An acidic side chain, an aspartate on a β-strand, is the feature to notice first on this target, because the nanobody studied here meets it with an arginine. The target is a DUF2262 domain-containing protein from Microbacterium. Every structure and every binding effect below is computed, by modeling each interface and scoring it, and none is measured.

Target sequence: MEWAGEQISVTLSIDDDAAEGAETCEGSLARLRALLAEMPDVDARWRAFAAEELTDLANDWQEEDEDDDAPAPEPITRETFAERIRLSELSIAADGSATAYFDDGDLFFGHVILIDVQSDNRLANASIAG
Starting nanobody: QVQLQESGGGLVQAGGSLRLSCAASGTIVSNHFMGWYRQAPGKQREWVAGIFKSGGTFYADFVKGRFTISRDNAKNTVFLQMNSLKPEDTAVYYCNRMYRYEELDKAPWGKGTQVTVSS

Structure prediction before any mutation:
Amino acid sequence: MEWAGEQISVTLSIDDDAAEGAETCEGSLARLRALLAEMPDVDARWRAFAAEELTDLANDWQEEDEDDDAPAPEPITRETFAERIRLSELSIAADGSATAYFDDGDLFFGHVILIDVQSDNRLANASIAG
Amino acid sequence: QVQLQESGGGLVQAGGSLRLSCAASGTIVSNHFMGWYRQAPGKQREWVAGIFKSGGTFYADFVKGRFTISRDNAKNTVFLQMNSLKPEDTAVYYCNRMYRYEELDKAPWGKGTQVTVSS
């Protein structure tokens, strides 16, 4: 599906109260529609949140990787961080909570950046997976 | 009880290939973000590749198109096809669900499968 002008993959969980044998996704689909109705602001907010939480870690990882006598690399800023990452996968649970998985934009050596999104739109945590 | 059994490791010459398998029980691999990790002697465990519930794949930069993660949902098994192997790929390889980086030290790990690449 399209998200902020790019193609992404979305996984919608089956409703917890689905009739036996049914595979309805009313809760997760309603959540997806609500998120899409807030575009492009939702995408920008998620990227800004990841940048706020993880830019310092990205800079720490650049220092640990450096082996030579070259001058220190230019620091990663929150603005550069947010600009470089892109949503790739979105998993939405039956209760409306979600996990957003971002390509790292070469910030974390190909690791996945993830954000926990609560059912009430609060952004609870940003981390890397790996 | 969740159990993950790694296999397929061995001794191979540089440039060679191996296919690792991760057979799961007590869980369904297609319900999780699954991944492969590796640990060389004296180094920290590091992520190699992952496969999302959707089937989308992600790779650590050092893979550079040499490794391919896949799964067979009917067999509840995740695979890692390793081509163009280099001596620096020598490590014990583990499969697991994907964990947040800060939680790796507390994650349950199996015995893994040894991959040794000779020059």

Residues are numbered sequentially along each chain as shown, not by an antibody scheme. Both chains have a Tyr101, so watch which one is meant.

The aspartate is the target's Asp116. In the starting model it forms a salt bridge with the binder's Arg100, in CDR3, which also hydrogen-bonds to the target's Ser127. Around it lies a mostly stranded surface with greasy and aromatic patches (Tyr101, Phe102, Val112, Ile128, Ala129) and several acids (Glu89, Asp103, Asp106). The binder's Phe33, Phe52 and Phe58 cover the region around the target's Val112, while the rest of CDR3 runs along Ile128 to Gly130. Each mutant below starts from the best design so far, and a mutation is kept only if the prediction improves.

**Mutant 1: isoleucine in place of Tyr101**

Swap in isoleucine in place of the binder's Tyr101 and the result is, by prediction, a stronger binder. The mutation is carried forward. This CDR3 residue lies against the target's Trp61 and Ile128, and its backbone hydrogen-bonds with the backbone of Ile128. Isoleucine keeps all of these contacts, so they don't explain the gain. One inference is that a compact, purely greasy side chain suits these hydrophobic neighbors better than a phenol does.

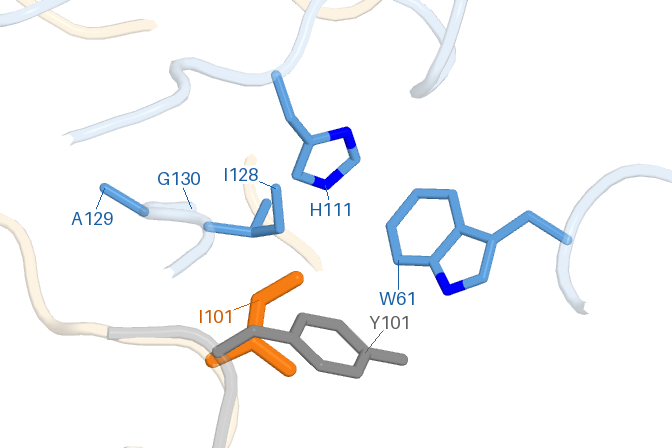
Isoleucine in place of the binder's Tyr101, near the target's Trp61, Ile128 and Ala129; the old side chain is gray, the new one orange and the target's residues blue. Throughout, dashed lines are the polar contacts of just the one model drawn; the text counts only contacts that most of the models share.

**Mutant 2: glutamate in place of Gly56**

Mutant: glutamate in place of Gly56; predicted classification: strongly affinity-reducing. The best design so far stays as it is. Gly56, in CDR2, has only a marginal contact with the target's Glu89. The model places the mutant differently on the target, with Glu56 close to the target's Asp60. Two negative charges repel each other, which probably contributes to the large loss.

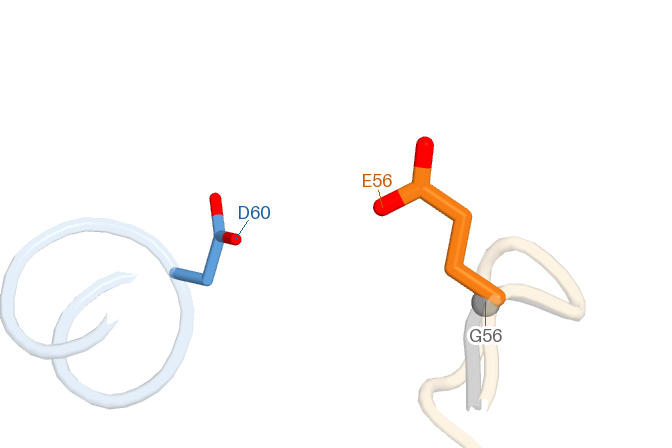
Glutamate in place of the binder's Gly56, near the target's Asp60, with the old binder laid onto the new pose.

**Mutant 3: phenylalanine in place of Leu104**

With phenylalanine in place of Leu104, predicted binding falls, and the mutation is dropped. Leu104 sits late in CDR3 and has a slight contact with the target's Gly130. Phenylalanine makes no steady contact with the target at all. The extra bulk of the ring may fit poorly here, though so slight a lost contact can't account for the result with any certainty.

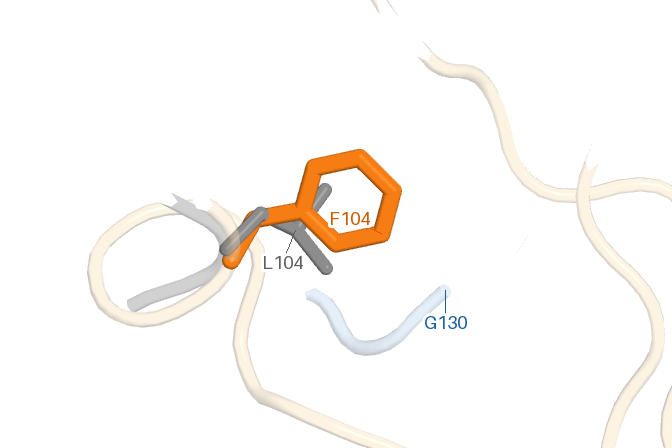
Phenylalanine in place of the binder's Leu104, near the target's Gly130.

**Mutant 4: glutamate in place of Ile101**

Predicted affinity after glutamate in place of Ile101 stands far below that of the best design so far, so isoleucine stays. The backbone hydrogen bond with the target's Ile128 survives, and so does some side-chain contact with that residue, but the contact with Trp61 is gone. Arg100 gains a hydrogen bond to the backbone of the target's Asn125, which evidently doesn't compensate in the prediction. The likely reason is that a charged side chain is poorly suited to a greasy patch.

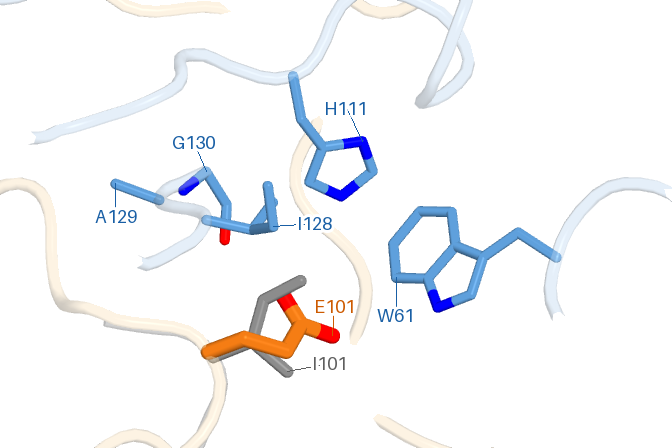
Glutamate in place of the binder's Ile101, near the target's Trp61, Ile128 and Ala129.

**Mutant 5: arginine in place of Ser54**

Model output for arginine in place of Ser54: impaired binding to the target. The mutation is not kept. Ser54, in CDR2, hydrogen-bonds to the target's Glu89. In the mutant that bond is lost, the binder sits differently, and Arg54 only grazes the target's Glu63. Opposite charges attract, so arginine might look promising beside so many acids, but here it forms no firm salt bridge. Losing the serine's hydrogen bond may be part of the cost.

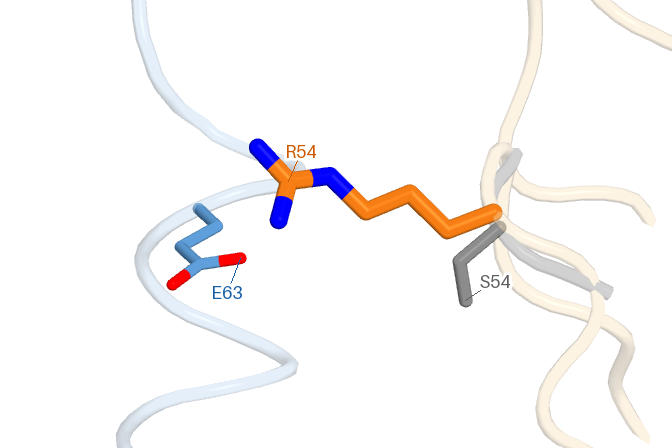
Arginine in place of the binder's Ser54, near the target's Glu63, with the old binder laid onto the new pose.

**Mutant 6: methionine in place of Phe58, valine in place of Ile101**

What is modeled in this case is a pair, methionine in place of Phe58 and valine in place of Ile101, and it appears to impair binding to the target. Neither mutation is kept. In CDR2, Met58 still rests against the target's Asp103 and Val112 but loses Ser88. In CDR3, Val101 keeps its backbone hydrogen bond and its contact with Ile128, and trades Trp61 for Gly130. Both new side chains may simply fill less space, but the pair can't show which one matters.

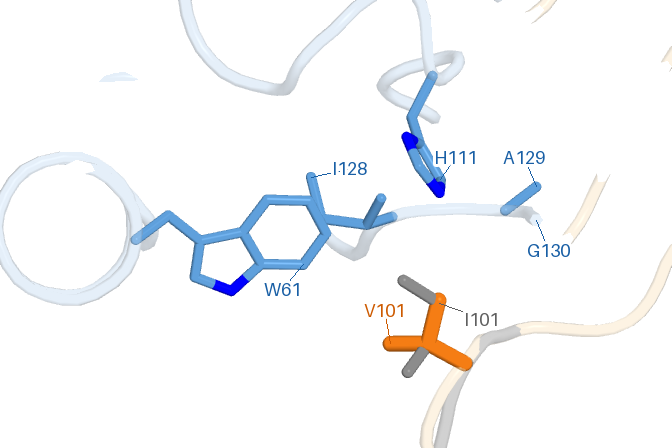
Valine in place of the binder's Ile101, near the target's Trp61, Ile128 and Gly130.

**Mutant 7: tyrosine in place of Phe58**

Swap in tyrosine in place of Phe58 and the binder ends up, by prediction, a weaker one. Phenylalanine stays. Tyr58 gains a hydrogen bond to the target's Ser88 and a contact with Glu89, keeps Val112 and loses Asp103. Arg100 also picks up a hydrogen bond to the backbone of Asn125. On contacts alone this looks like an improvement, so they don't explain the loss. Perhaps the added hydroxyl is costly to bury in this largely hydrophobic spot.

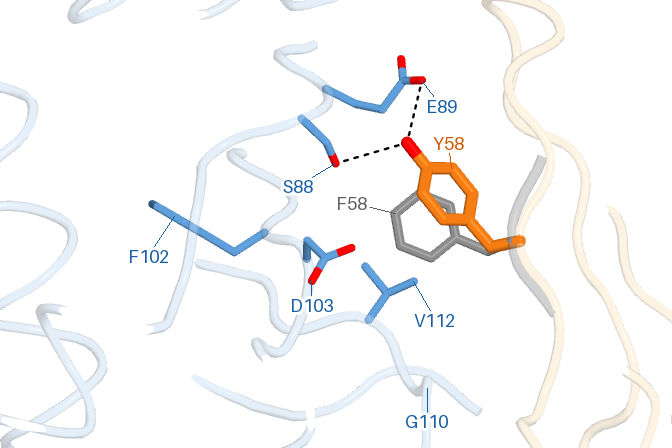
Tyrosine in place of the binder's Phe58, near the target's Ser88, Glu89 and Val112.

**Mutant 8: leucine in place of Phe52**

Mutant: leucine in place of Phe52; predicted classification: affinity-neutral. With no gain, the best design so far stays as it is. Phe52, in CDR2, lies against the target's Glu89, Tyr101 and Val112. In the mutant the binder takes a different pose, and Leu52 rests against Asp60 and Glu64 instead. The two arrangements come out about equal, so the result says little about leucine in the original pose.

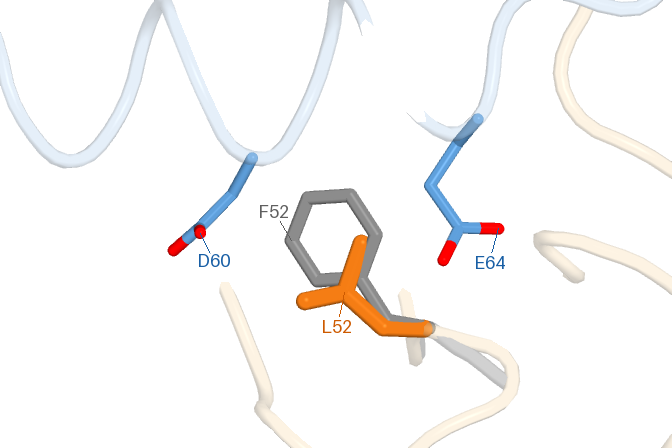
Leucine in place of the binder's Phe52, near the target's Asp60 and Glu64, with the old binder laid onto the new pose.

**Mutant 9: isoleucine in place of Gly56, arginine in place of Tyr59**

With isoleucine in place of Gly56 and arginine in place of Tyr59, predicted binding falls sharply. Both mutations are dropped. Before the change, these CDR2 residues have only marginal contacts, Gly56 with the target's Glu89 and Tyr59 with Gly110. The model doesn't settle on a reliable placement for the mutant, so there are no contacts to reason from, and the loss can't be assigned to either mutation.

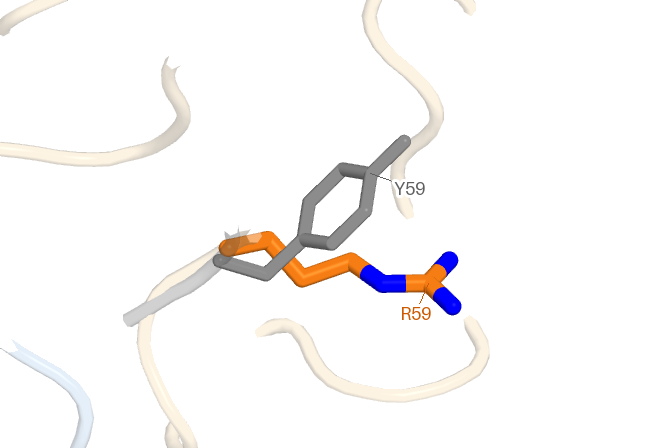
Arginine in place of the binder's Tyr59, laid onto the earlier design's pose, with no target residue close enough to be drawn.

**Mutant 10: threonine in place of Ser54**

Predicted affinity after threonine in place of Ser54 stands below that of the best design so far, and serine stays. Threonine keeps the hydroxyl and adds one methyl group. Even so, the hydrogen bond to the target's Glu89 disappears, the pose shifts, and Thr54 has no steady contact with the target. The added bulk may be enough to disturb a tight spot.

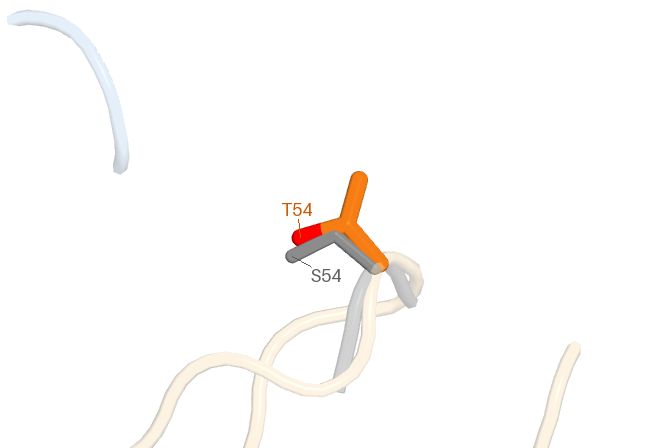
Threonine in place of the binder's Ser54, with the old binder laid onto the new pose and no target residue close enough to be drawn.

**Mutant 11: valine in place of Met98**

Model output for valine in place of Met98: improved binding to the target. The mutation is carried forward. Residue 98 opens the CDR3 stretch that runs along the target's edge, and it lies against Ala129 both before and after. The listed contact is unchanged, so it doesn't explain the gain. A shorter, less flexible side chain may suit the small alanine better.

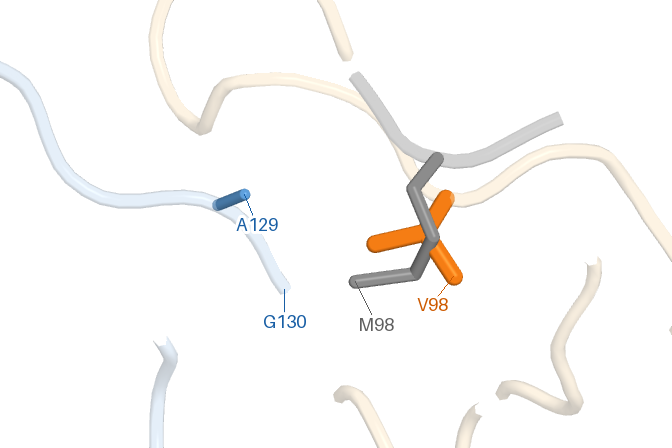
Valine in place of the binder's Met98, near the target's Ala129 and Gly130.

**Mutant 12: serine in place of Asn31, asparagine in place of His32**

What is modeled in this case is a CDR1 pair, serine in place of Asn31 and asparagine in place of His32, and it appears to enhance binding to the target. Both are carried forward. Neither original residue has a steady contact with the target, and Ser31 has none either. Asn32, however, rests against the target's Thr11 and hydrogen-bonds to Ser91, a sensible match between small polar groups. Phe58 also gains contact with the target's Tyr101. The new contacts point to Asn32, but the two mutations are never separated.

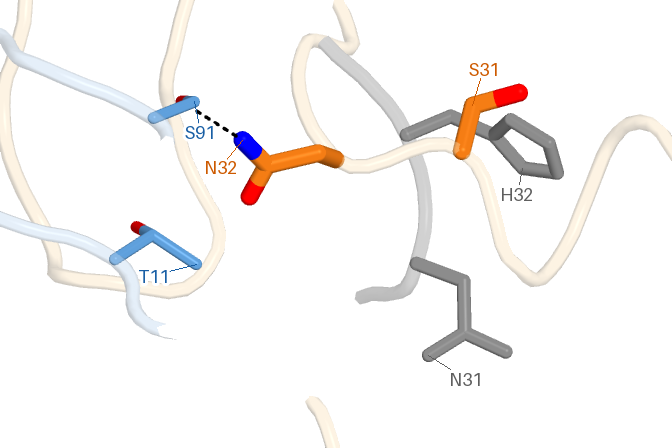
Serine in place of the binder's Asn31 and asparagine in place of His32, near the target's Thr11 and Ser91.

**Mutant 13: tyrosine in place of Leu104**

Swap in tyrosine in place of Leu104 and the binder ends up, by prediction, a weaker one. Leucine stays. As with phenylalanine earlier, the slight contact with the target's Gly130 is lost and nothing steady replaces it. Two aromatic rings now share this outcome, which fits the idea that the position has little room for one.

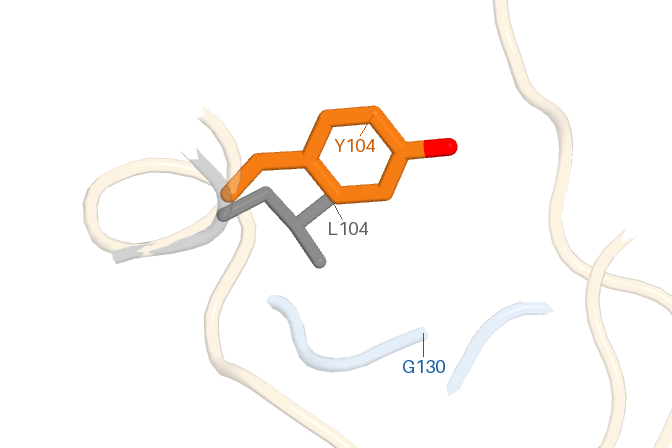
Tyrosine in place of the binder's Leu104, near the target's Gly130.

**Mutant 14: tyrosine in place of Phe52**

Mutant: tyrosine in place of Phe52; predicted classification: strongly affinity-reducing. Phenylalanine stays. In the best design so far, Phe52 lies against the target's Glu89 and Tyr101. The mutant has no reliably modeled placement, so its contacts can't explain the large loss. The only chemical difference is one hydroxyl, which suggests that added polarity is unwelcome here.

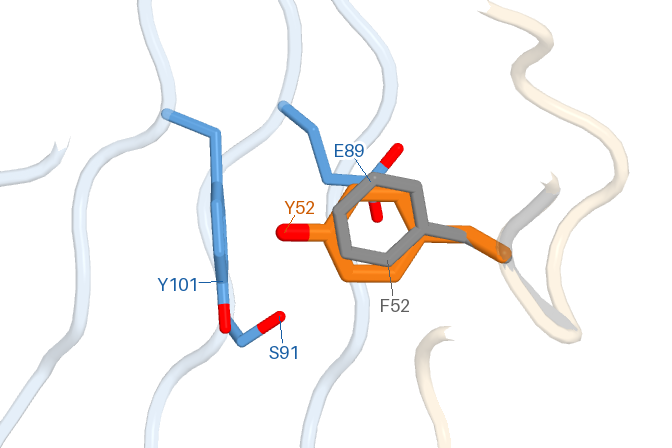
Tyrosine in place of the binder's Phe52, laid onto the earlier design's pose, near the target's Glu89, Ser91 and Tyr101.

**Mutant 15: phenylalanine in place of Ser54, glutamine in place of Tyr99**

With phenylalanine in place of Ser54 and glutamine in place of Tyr99, predicted binding falls, and neither mutation is kept. Phe54 loses the hydrogen bond to the target's Glu89 and finds no steady contact. Gln99 keeps the backbone hydrogen bond with Gly130, which doesn't depend on the side chain. Elsewhere, Phe58 loses the target's Tyr101 and Phe102, and Val98 loses Ala129. These losses fit the weaker prediction, but they can't be assigned to one mutation.

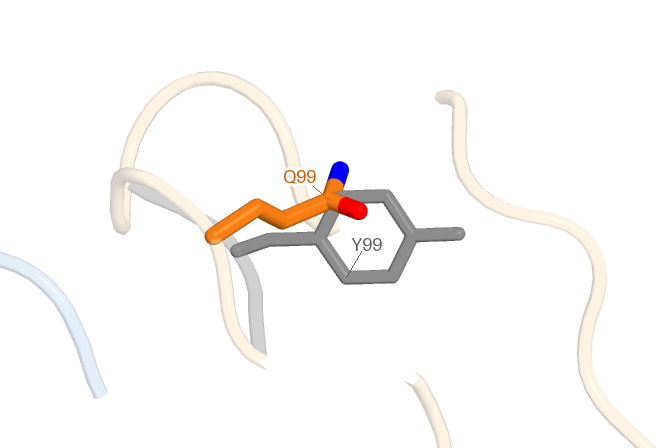
Glutamine in place of the binder's Tyr99, with no target residue close enough to be drawn.

**What this target wants from a binder**

The best design overall is the one that reaches this point with Ser31, Asn32, Val98 and Ile101, and it is predicted to bind far better than the starting nanobody.

Final nanobody: QVQLQESGGGLVQAGGSLRLSCAASGTIVSSNFMGWYRQAPGKQREWVAGIFKSGGTFYADFVKGRFTISRDNAKNTVFLQMNSLKPEDTAVYYCNRVYRIEELDKAPWGKGTQVTVSS

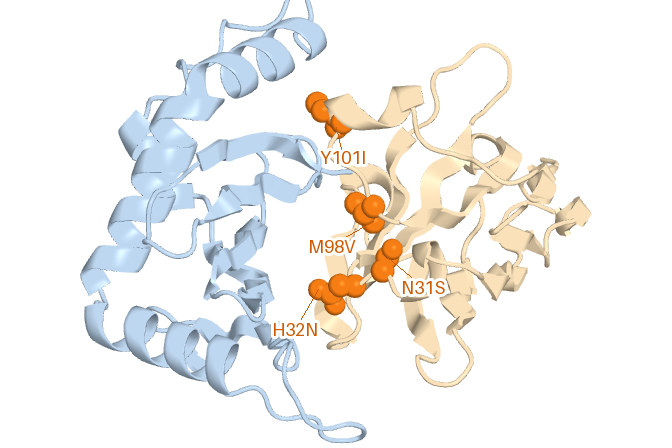
The whole final complex, with the target pale blue, the binder pale orange and the side chains that differ from the start shown as orange spheres.

In CDR3, the predictions favor a compact greasy side chain at 101, where isoleucine beats tyrosine and glutamate does great harm; valine was tried there only alongside another mutation. They favor valine over methionine at 98, beside the target's Ala129, and leucine over aromatic rings at 104. Arg100 pairs with Asp116 throughout and was never varied, so keeping it is a sensible inference, not a tested result.

In CDR2, the predictions favor phenylalanine at 58 and disfavor tyrosine at both 52 and 58, although leucine at 52 comes out level in a different pose. Serine at 54 is best left alone: arginine and threonine each weaken the prediction, as does phenylalanine combined with a second change. Glycine at 56 should not become glutamate, given the acids nearby, and isoleucine fared badly there too, though only in a pair. In CDR1, asparagine at 32 with serine at 31 is favored as a pair.

The broad lesson is to match greasy with greasy, to keep negative charge away from the target's acids, and not to expect a new hydrogen bond or a positive charge to help by itself.